Mutations in an antibody Fv designed against a clostridial nucleotidyl transferase domain protein

A glutamate, flanked by hydrophobic residues on a helix near the N-terminus, marked the binding site on the target, a polymerase nucleotidyl transferase domain-containing protein from Clostridia. All structures and binding outcomes described here were predicted computationally, and none was measured.

Target sequence: MSINEYIEFVLNKLISFYAPQSIYLFGSQARNDANEDSDIDFLIIKESNKPKRLRALEFRKELRGQNCYPVDILVYTPQEFKDECNIKGTIAYHVKREGKLLYGQKSTSAS

Starting Fv: VH: EVQLVESGGGLVQPGGSLRLSCAASGFTFNGLKASWVRQAPGKGLEWVATISFLFGDTYYLDSVKGRFTISRDSSKNTLYLQMNSLRAEDTAVYYCAPGTYRGGAYWGQGTLVTVSS VL: DIQMTQSPSSLSASVGDRVTITCKASQNIDDYLAWYQQKPGKAPKTLIYLASNLETGVPSRFSGSGSGTDFTLTISSLQPEDFATYFCLQHFTARWTFGQGTKVEIK

The predicted pose of the binder on its target:
């Protein structure tokens, strides 16, 4: 399975699992500076009442047994993304500027 | 309501060309894969080509590679199959089948391509 | 390429019968399997997506099960409108593979 096919495979599972507002690819895969050891980084925008660190735990169990590429999954609420996307040094800042929208509509509003 | 309308089929001589179109309404091809699938008379379904809208990657059945080109026009929400150097074995009904983050494909009514002298 | 082996190629059944159709993949495709129904002269119709999810408007007598390599479509009580040909599809890779089909005929 090519890296692009694997990204699409994981994207399909993310859409089914979260029913999210949007999904971004970010990090080295989005900047075209990936090497052979680089993770595939996804940011999912979805309402959640869980602490941020717990939002991806069940999904990572869904990926177990698929031996392709390393993947990081981050789940932000729309409000968290809005609050952080203009703060330098945050993941949301980099996603807004360098992230590739893979699913849904851009999460940042003019307001 | 999703609607898919294939067109561009017809009778053509061996070695000829046709361009098939698939117009979609009720959804967009953006963010999805889409495929062409064919069915020869009395036969099963055979995958022909896939395009990834996210990355632009294209994939082809070995027997059509180099002769067929899948493409899209996002401004018209339309999928195309350019078929060159047609052979008798390409005779089939051709279906447009959008992919597939949910697994299910929507199907149009198909368009018949007949390659005969 | 991933091979899909569908069984049986045909069967005869009566209204009210329970019908099972199987597809076997040559490698793990997770749950990336769909089931389709096709009547003569008509386009295929989606029944099941992602191995076990019933498509909107499909009667509940249809169900799908399995993951990995072994998959089953079940019709719990066959109705007259269910006499058709059924296909499975793997879409785990961009190079799709269909099963050869199962023709369900009236006995």

Residues were numbered sequentially along each chain, without an antibody numbering scheme. Initially, that glutamate, target Glu8, formed a salt bridge with heavy-chain Lys33 and a hydrogen bond with heavy-chain Ser52, while heavy-chain Phe55 lay against it. The light chain covered target Phe9 and Lys13. Each round mutated the best design so far, called the template.

In round 1, serine in place of light-chain Ala94, in CDR-L3, improved predicted binding. The backbone already hydrogen-bonded to target Glu5, and the new hydroxyl added a side-chain bond. This apparently outweighed the loss of heavy-chain Tyr101 and light-chain Tyr32 packing on target Asn12, and of the bond from Tyr32 to the target Phe9 backbone. The variant became the template.

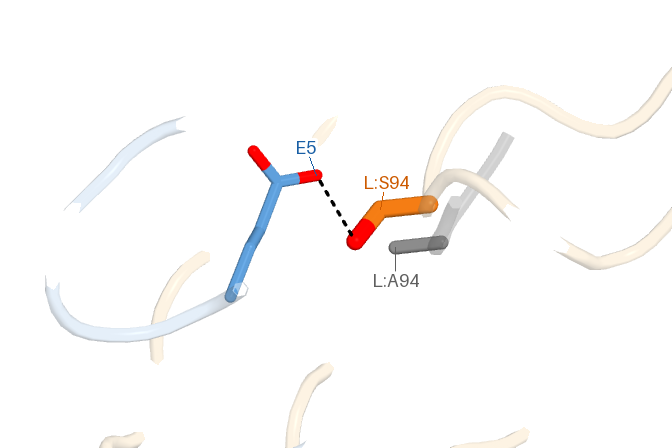
Serine in place of light-chain Ala94 beside target Glu5, with the old side chain gray, the new one orange and the target blue. Throughout, dashed lines are the polar contacts of just the one model drawn; only those that persist from model to model count as bonds in the text.

Round 2 put tyrosine in place of heavy-chain Arg102, in CDR-H3, and gave a poorer predicted binder. Neither side chain touched the target consistently, so the contacts did not explain the result. Arginine stayed.

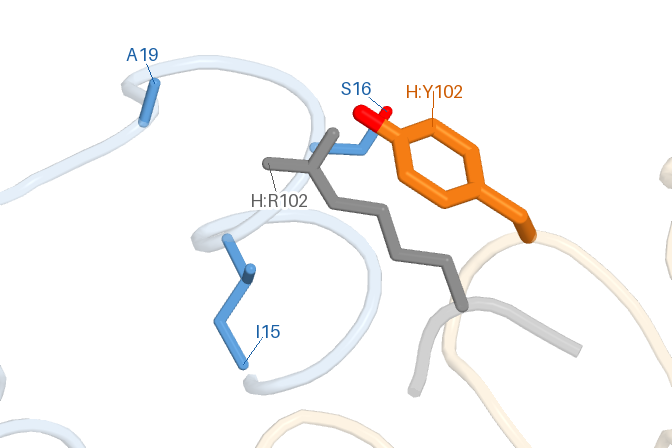
Tyrosine in place of heavy-chain Arg102, with target Ile15, Ser16 and Ala19.

With valine in place of heavy-chain Ser52 and proline in place of heavy-chain Leu54, both in CDR-H2, round 3 sharply reduced predicted binding. No reliable complex emerged, and both were discarded. Valine could not reproduce the serine's hydrogen bond to target Glu8, and proline may have distorted the loop where leucine had rested on target Leu102.

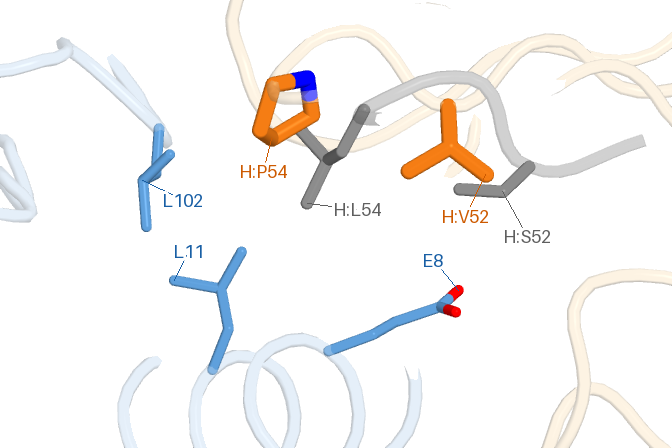
Valine and proline in place of heavy-chain Ser52 and Leu54, with target Glu8, Leu11 and Leu102.

Round 4 combined arginine in place of heavy-chain Ser52 with tyrosine in place of light-chain Phe92, yielding a far poorer predicted binder whose placement was uncertain. Arginine can pair with glutamate but may have been too long for the serine's spot beside target Glu8. Tyrosine added a hydroxyl to a ring that had packed against target Met1, Phe9 and Gln66. Either could have been responsible, and neither was kept.

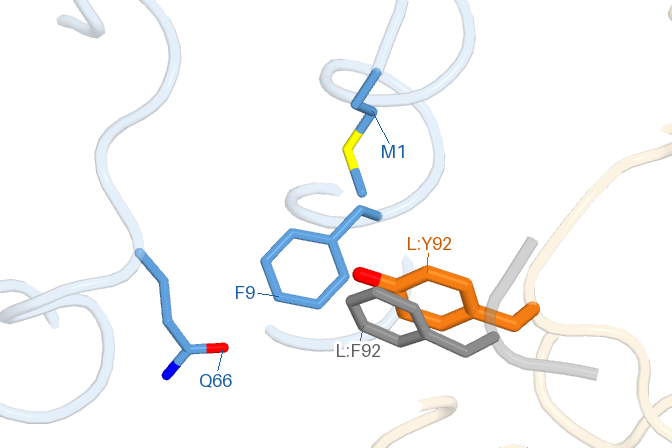
Tyrosine in place of light-chain Phe92, with target Met1, Phe9 and Gln66.

Leucine in place of heavy-chain Lys33 and glutamate in place of light-chain Asp30 greatly reduced predicted binding in round 5. Leucine removed the charge that had paired with target Glu8, whereas glutamate lengthened the acid that had paired with target Lys13. The lost charge seemed the likelier cause, but the mutations were not separated and the complex could not be modelled reliably. The template stood.

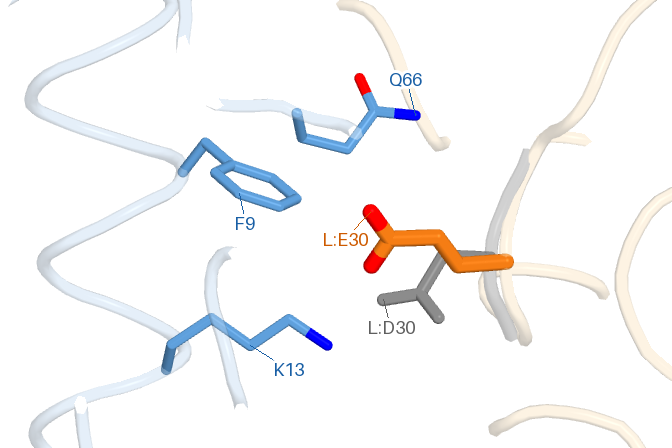
Glutamate in place of light-chain Asp30, overlaid on the earlier design's pose, with target Phe9, Lys13 and Gln66.

In round 6, leucine in place of heavy-chain Phe55 and asparagine in place of light-chain Tyr32 produced a much poorer predicted binder. The phenylalanine had covered target Asn4, Ile7 and Glu8, while the tyrosine had only grazed target Phe9 and Asn12. Losing the broad phenylalanine ring plausibly mattered more, although no dependable pose was available to check. Both were dropped.

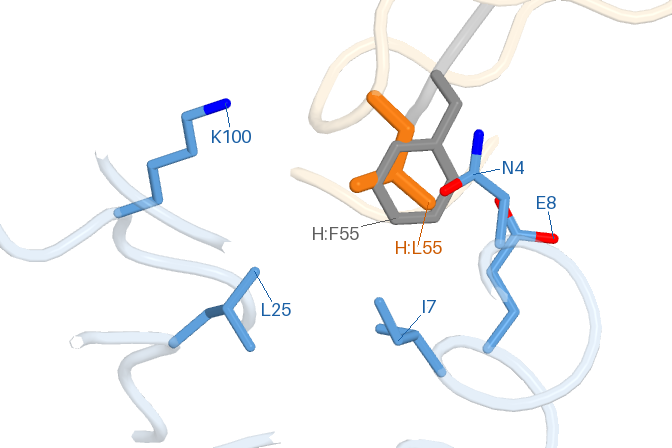
Leucine in place of heavy-chain Phe55, with target Asn4, Ile7, Glu8, Leu25 and Lys100.

Round 7 introduced lysine in place of heavy-chain Gly104 and valine in place of light-chain Tyr32, and predicted binding was improved. Position 104, in CDR-H3, made no lasting target contact before or after, but valine packed against target Phe9. Light-chain Asp30 also settled onto Phe9, light-chain Asp31 gained a salt bridge to target Lys13, and light-chain Ser94 packed against target Glu5. The compact valine may have let CDR-L1 sit closer, though the gain could be assigned only to the pair. Both entered the template.

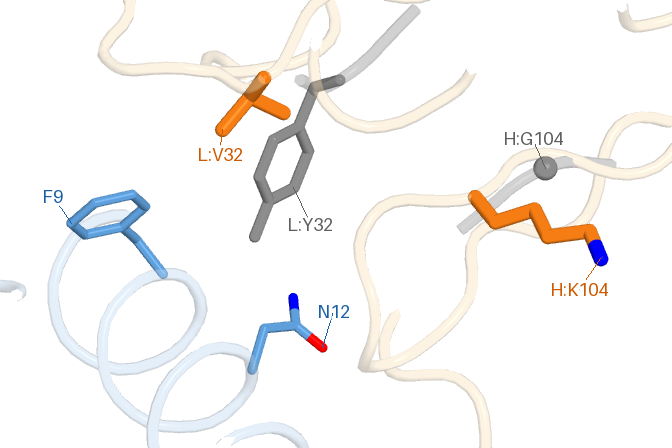
Valine in place of light-chain Tyr32 and lysine in place of heavy-chain Gly104, with target Phe9 and Asn12.

Isoleucine in place of heavy-chain Leu54 left predicted binding essentially unchanged in round 8. It packed on target Leu102 as leucine had, and a backbone hydrogen bond to target Lys100, also seen in the starting design, reappeared. Either aliphatic shape seemed to suit this strand surface, and leucine was retained.

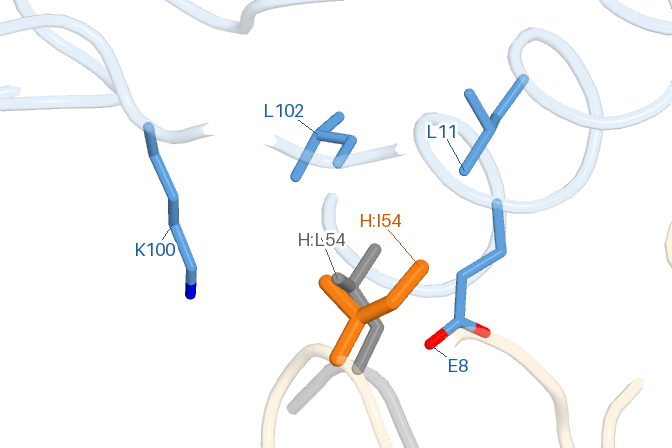
Isoleucine in place of heavy-chain Leu54, with target Glu8, Leu11, Lys100 and Leu102.

Round 9 tested tyrosine in place of heavy-chain Ser52 with asparagine in place of heavy-chain Asp57. Predicted binding was severely reduced, no trustworthy pose was found, and both were rejected. The original CDR-H2 residues had hydrogen-bonded to target Glu8 and Asn4, respectively. Added bulk at 52, lost charge at 57, or both could have disrupted that arrangement.

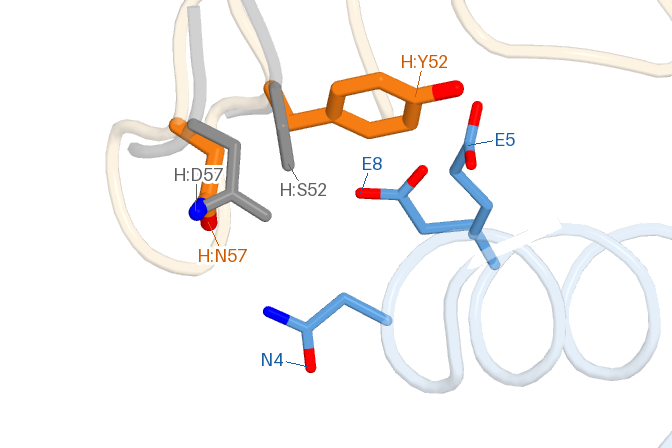
Tyrosine and asparagine in place of heavy-chain Ser52 and Asp57, overlaid on the earlier design's pose, with target Asn4, Glu5 and Glu8.

For round 10, leucine in place of light-chain Phe92 gave a comparable predicted binder. It preserved packing on target Met1 and Phe9 but lost target Gln66, while heavy-chain Leu54 regained its backbone bond to target Lys100. This greasy patch apparently did not require an aromatic partner. Phenylalanine remained in the template.

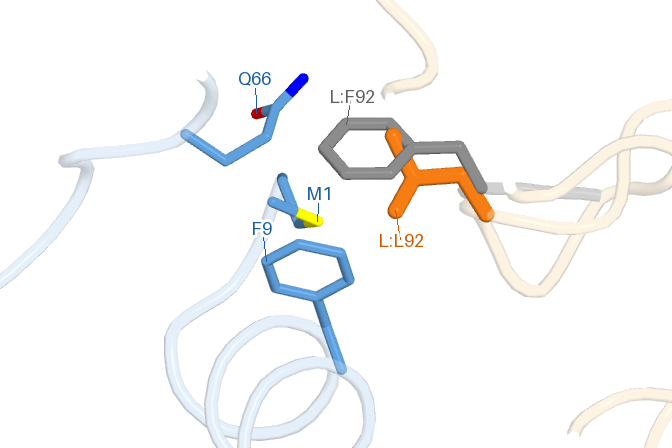
Leucine in place of light-chain Phe92, with target Met1, Phe9 and Gln66.

Arginine in place of heavy-chain Ser52, now with leucine in place of heavy-chain Tyr59, made a far poorer predicted binder in round 11, and neither was adopted. The binding mode was unresolved. Tyr59 had only brushed target Ser2 and Glu5, so suspicion fell on replacing the serine that bonded to target Glu8, although it was never mutated alone.

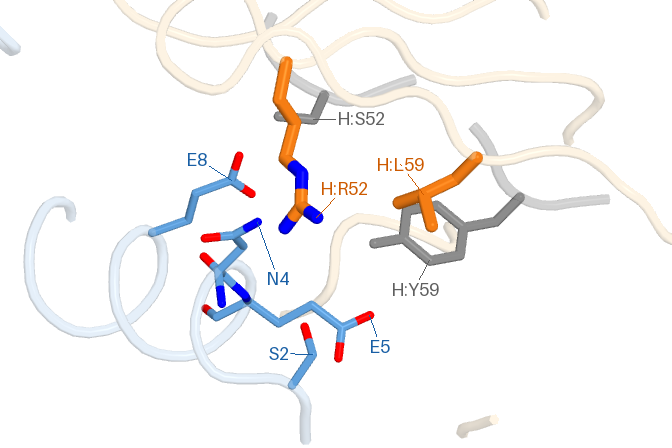
Arginine and leucine in place of heavy-chain Ser52 and Tyr59, with target Ser2, Asn4, Glu5 and Glu8.

In round 12, isoleucine in place of light-chain Asp31 strongly reduced predicted binding. The salt bridge to target Lys13 disappeared, isoleucine found no steady contact, and light-chain Ser94 stopped packing on target Glu5. The lysine appeared to need this acidic partner in CDR-L1, and aspartate was kept.

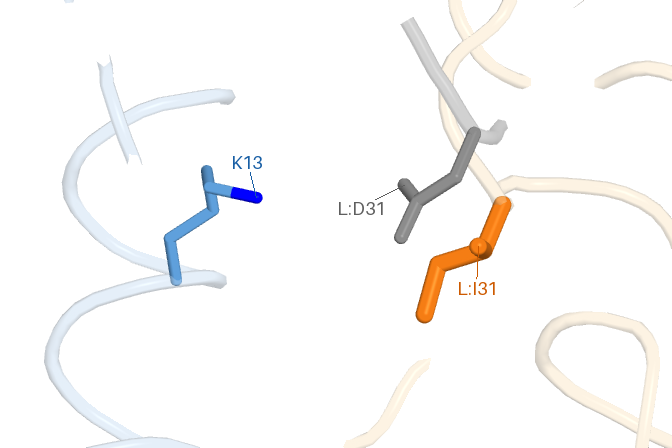
Isoleucine in place of light-chain Asp31, with target Lys13.

Round 13, with proline in place of light-chain Phe92, gave a poorer predicted binder and was set aside. Proline scarcely reached target Met1 and Phe9 and missed Gln66, and light-chain Asp30 lost its packing on Phe9, although the heavy-chain Leu54 bond to target Lys100 returned. Unlike leucine, proline was probably too short to cover the patch.

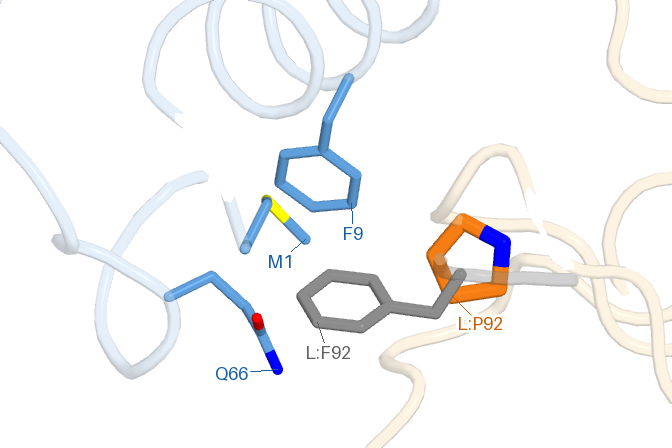
Proline in place of light-chain Phe92, with target Met1, Phe9 and Gln66.

Asparagine in place of heavy-chain Asp57, alone in round 14, greatly reduced predicted binding and was rejected. The hydrogen bond to target Asn4 persisted, so the contacts offered no explanation. A charged carboxylate may have accepted that bond more strongly than an amide, or stabilized the loop. This mutation could by itself have accounted for round 9.

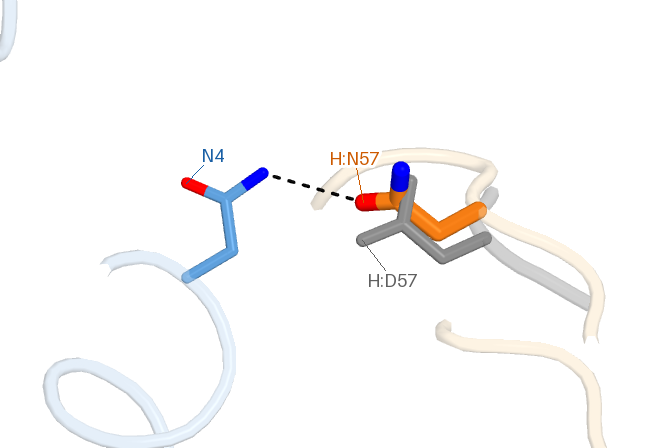
Asparagine in place of heavy-chain Asp57, with target Asn4.

Round 15 put phenylalanine in place of heavy-chain Tyr101, and predicted binding was about the same. The ring still lay against target Ile15 and also reached target Tyr103, suggesting that the hydroxyl contributed little in this template. Tyrosine stayed.

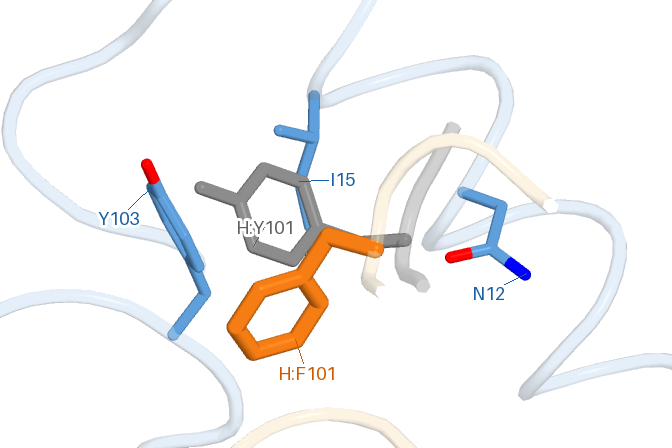
Phenylalanine in place of heavy-chain Tyr101, with target Asn12, Ile15 and Tyr103.

With leucine in place of heavy-chain Gly99, round 16 yielded a better predicted binder, which became the template. Neither residue engaged the target. However, heavy-chain Tyr101 now packed on target Leu11 and hydrogen-bonded to the target Leu102 backbone, and heavy-chain Leu54 bonded to target Lys100. Replacing the flexible glycine may have steadied CDR-H3 and positioned the tyrosine.

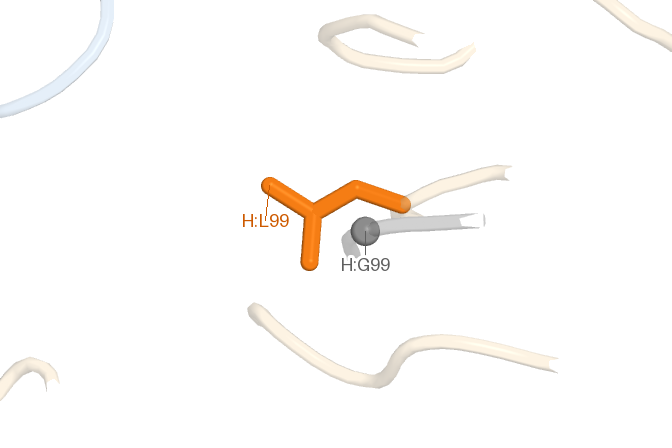
Leucine in place of heavy-chain Gly99, with no target residue near enough to be drawn.

Predicted binding was little changed in round 17 by glutamate in place of heavy-chain Asp57. Glutamate kept the hydrogen bond to target Asn4 and also packed against it. Taken with the asparagine result, this implied that charge mattered more than length. Aspartate was retained.

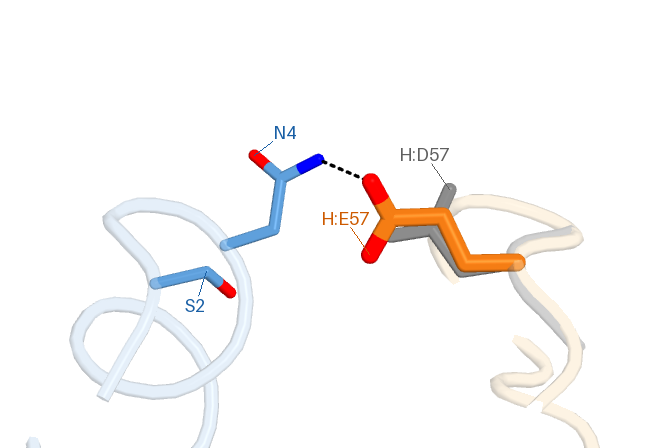
Glutamate in place of heavy-chain Asp57, with target Ser2 and Asn4.

Round 18 paired leucine in place of heavy-chain Phe29 with tryptophan in place of heavy-chain Arg102, and predicted binding was improved. Position 29, in CDR-H1, had no consistent target contact with either residue. Arginine had by then been skimming target Asn12, Ile15 and Tyr103, whereas tryptophan packed on Ile15 and Tyr103. The large indole may have covered surface that tyrosine missed on the earlier template, but its effect was not isolated. Both mutations were kept.

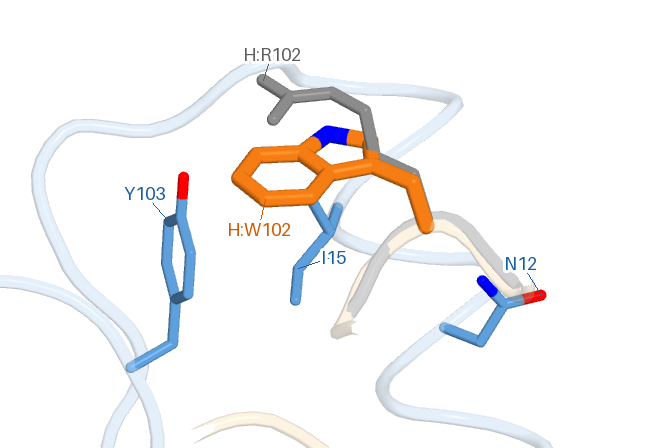
Tryptophan in place of heavy-chain Arg102, with target Asn12, Ile15 and Tyr103.

This variant was the best overall, a far better predicted binder than the starting Fv, with a confidently modelled interface. It carried heavy-chain Leu29, Leu99, Trp102 and Lys104, and light-chain Val32 and Ser94.

Final Fv: VH: EVQLVESGGGLVQPGGSLRLSCAASGFTLNGLKASWVRQAPGKGLEWVATISFLFGDTYYLDSVKGRFTISRDSSKNTLYLQMNSLRAEDTAVYYCAPLTYWGKAYWGQGTLVTVSS VL: DIQMTQSPSSLSASVGDRVTITCKASQNIDDVLAWYQQKPGKAPKTLIYLASNLETGVPSRFSGSGSGTDFTLTISSLQPEDFATYFCLQHFTSRWTFGQGTKVEIK

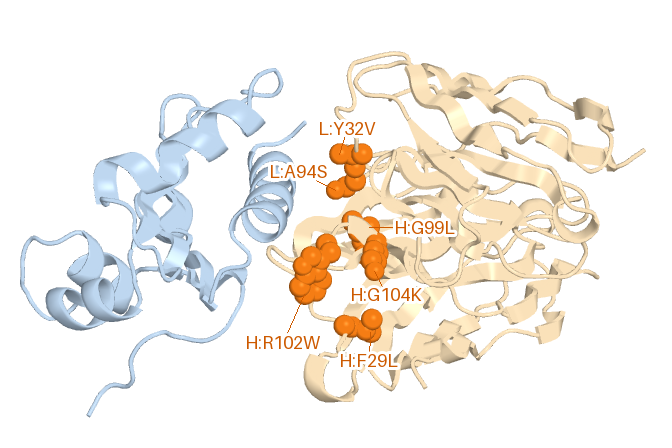
The final complex, with the target pale blue, the Fv pale orange and side chains differing from the start as orange spheres.

Overall, the predictions favored polar partners along the target helix: acids at heavy-chain 57 for target Asn4 and at light-chain 30 and 31 for target Lys13, and serine at light-chain 94 for target Glu5. Target Glu8 was best served by retaining heavy-chain Lys33, Ser52 and Phe55, although these were changed only alongside other mutations.

Around that core, the models favored aliphatic side chains at heavy-chain 54 for target Leu102 and light-chain 32 for target Phe9, and phenylalanine or leucine at light-chain 92 for target Met1 and Phe9. Tyrosine and tryptophan at heavy-chain 101 and 102 covered the target patch of Leu11, Ile15 and Tyr103, apparently supported by leucine at heavy-chain 99. The predictions argued against removing the charge at heavy-chain 57 or light-chain 31, against proline at light-chain 92, against tyrosine at heavy-chain 102 in the template tested and, less directly, against larger residues at heavy-chain 52.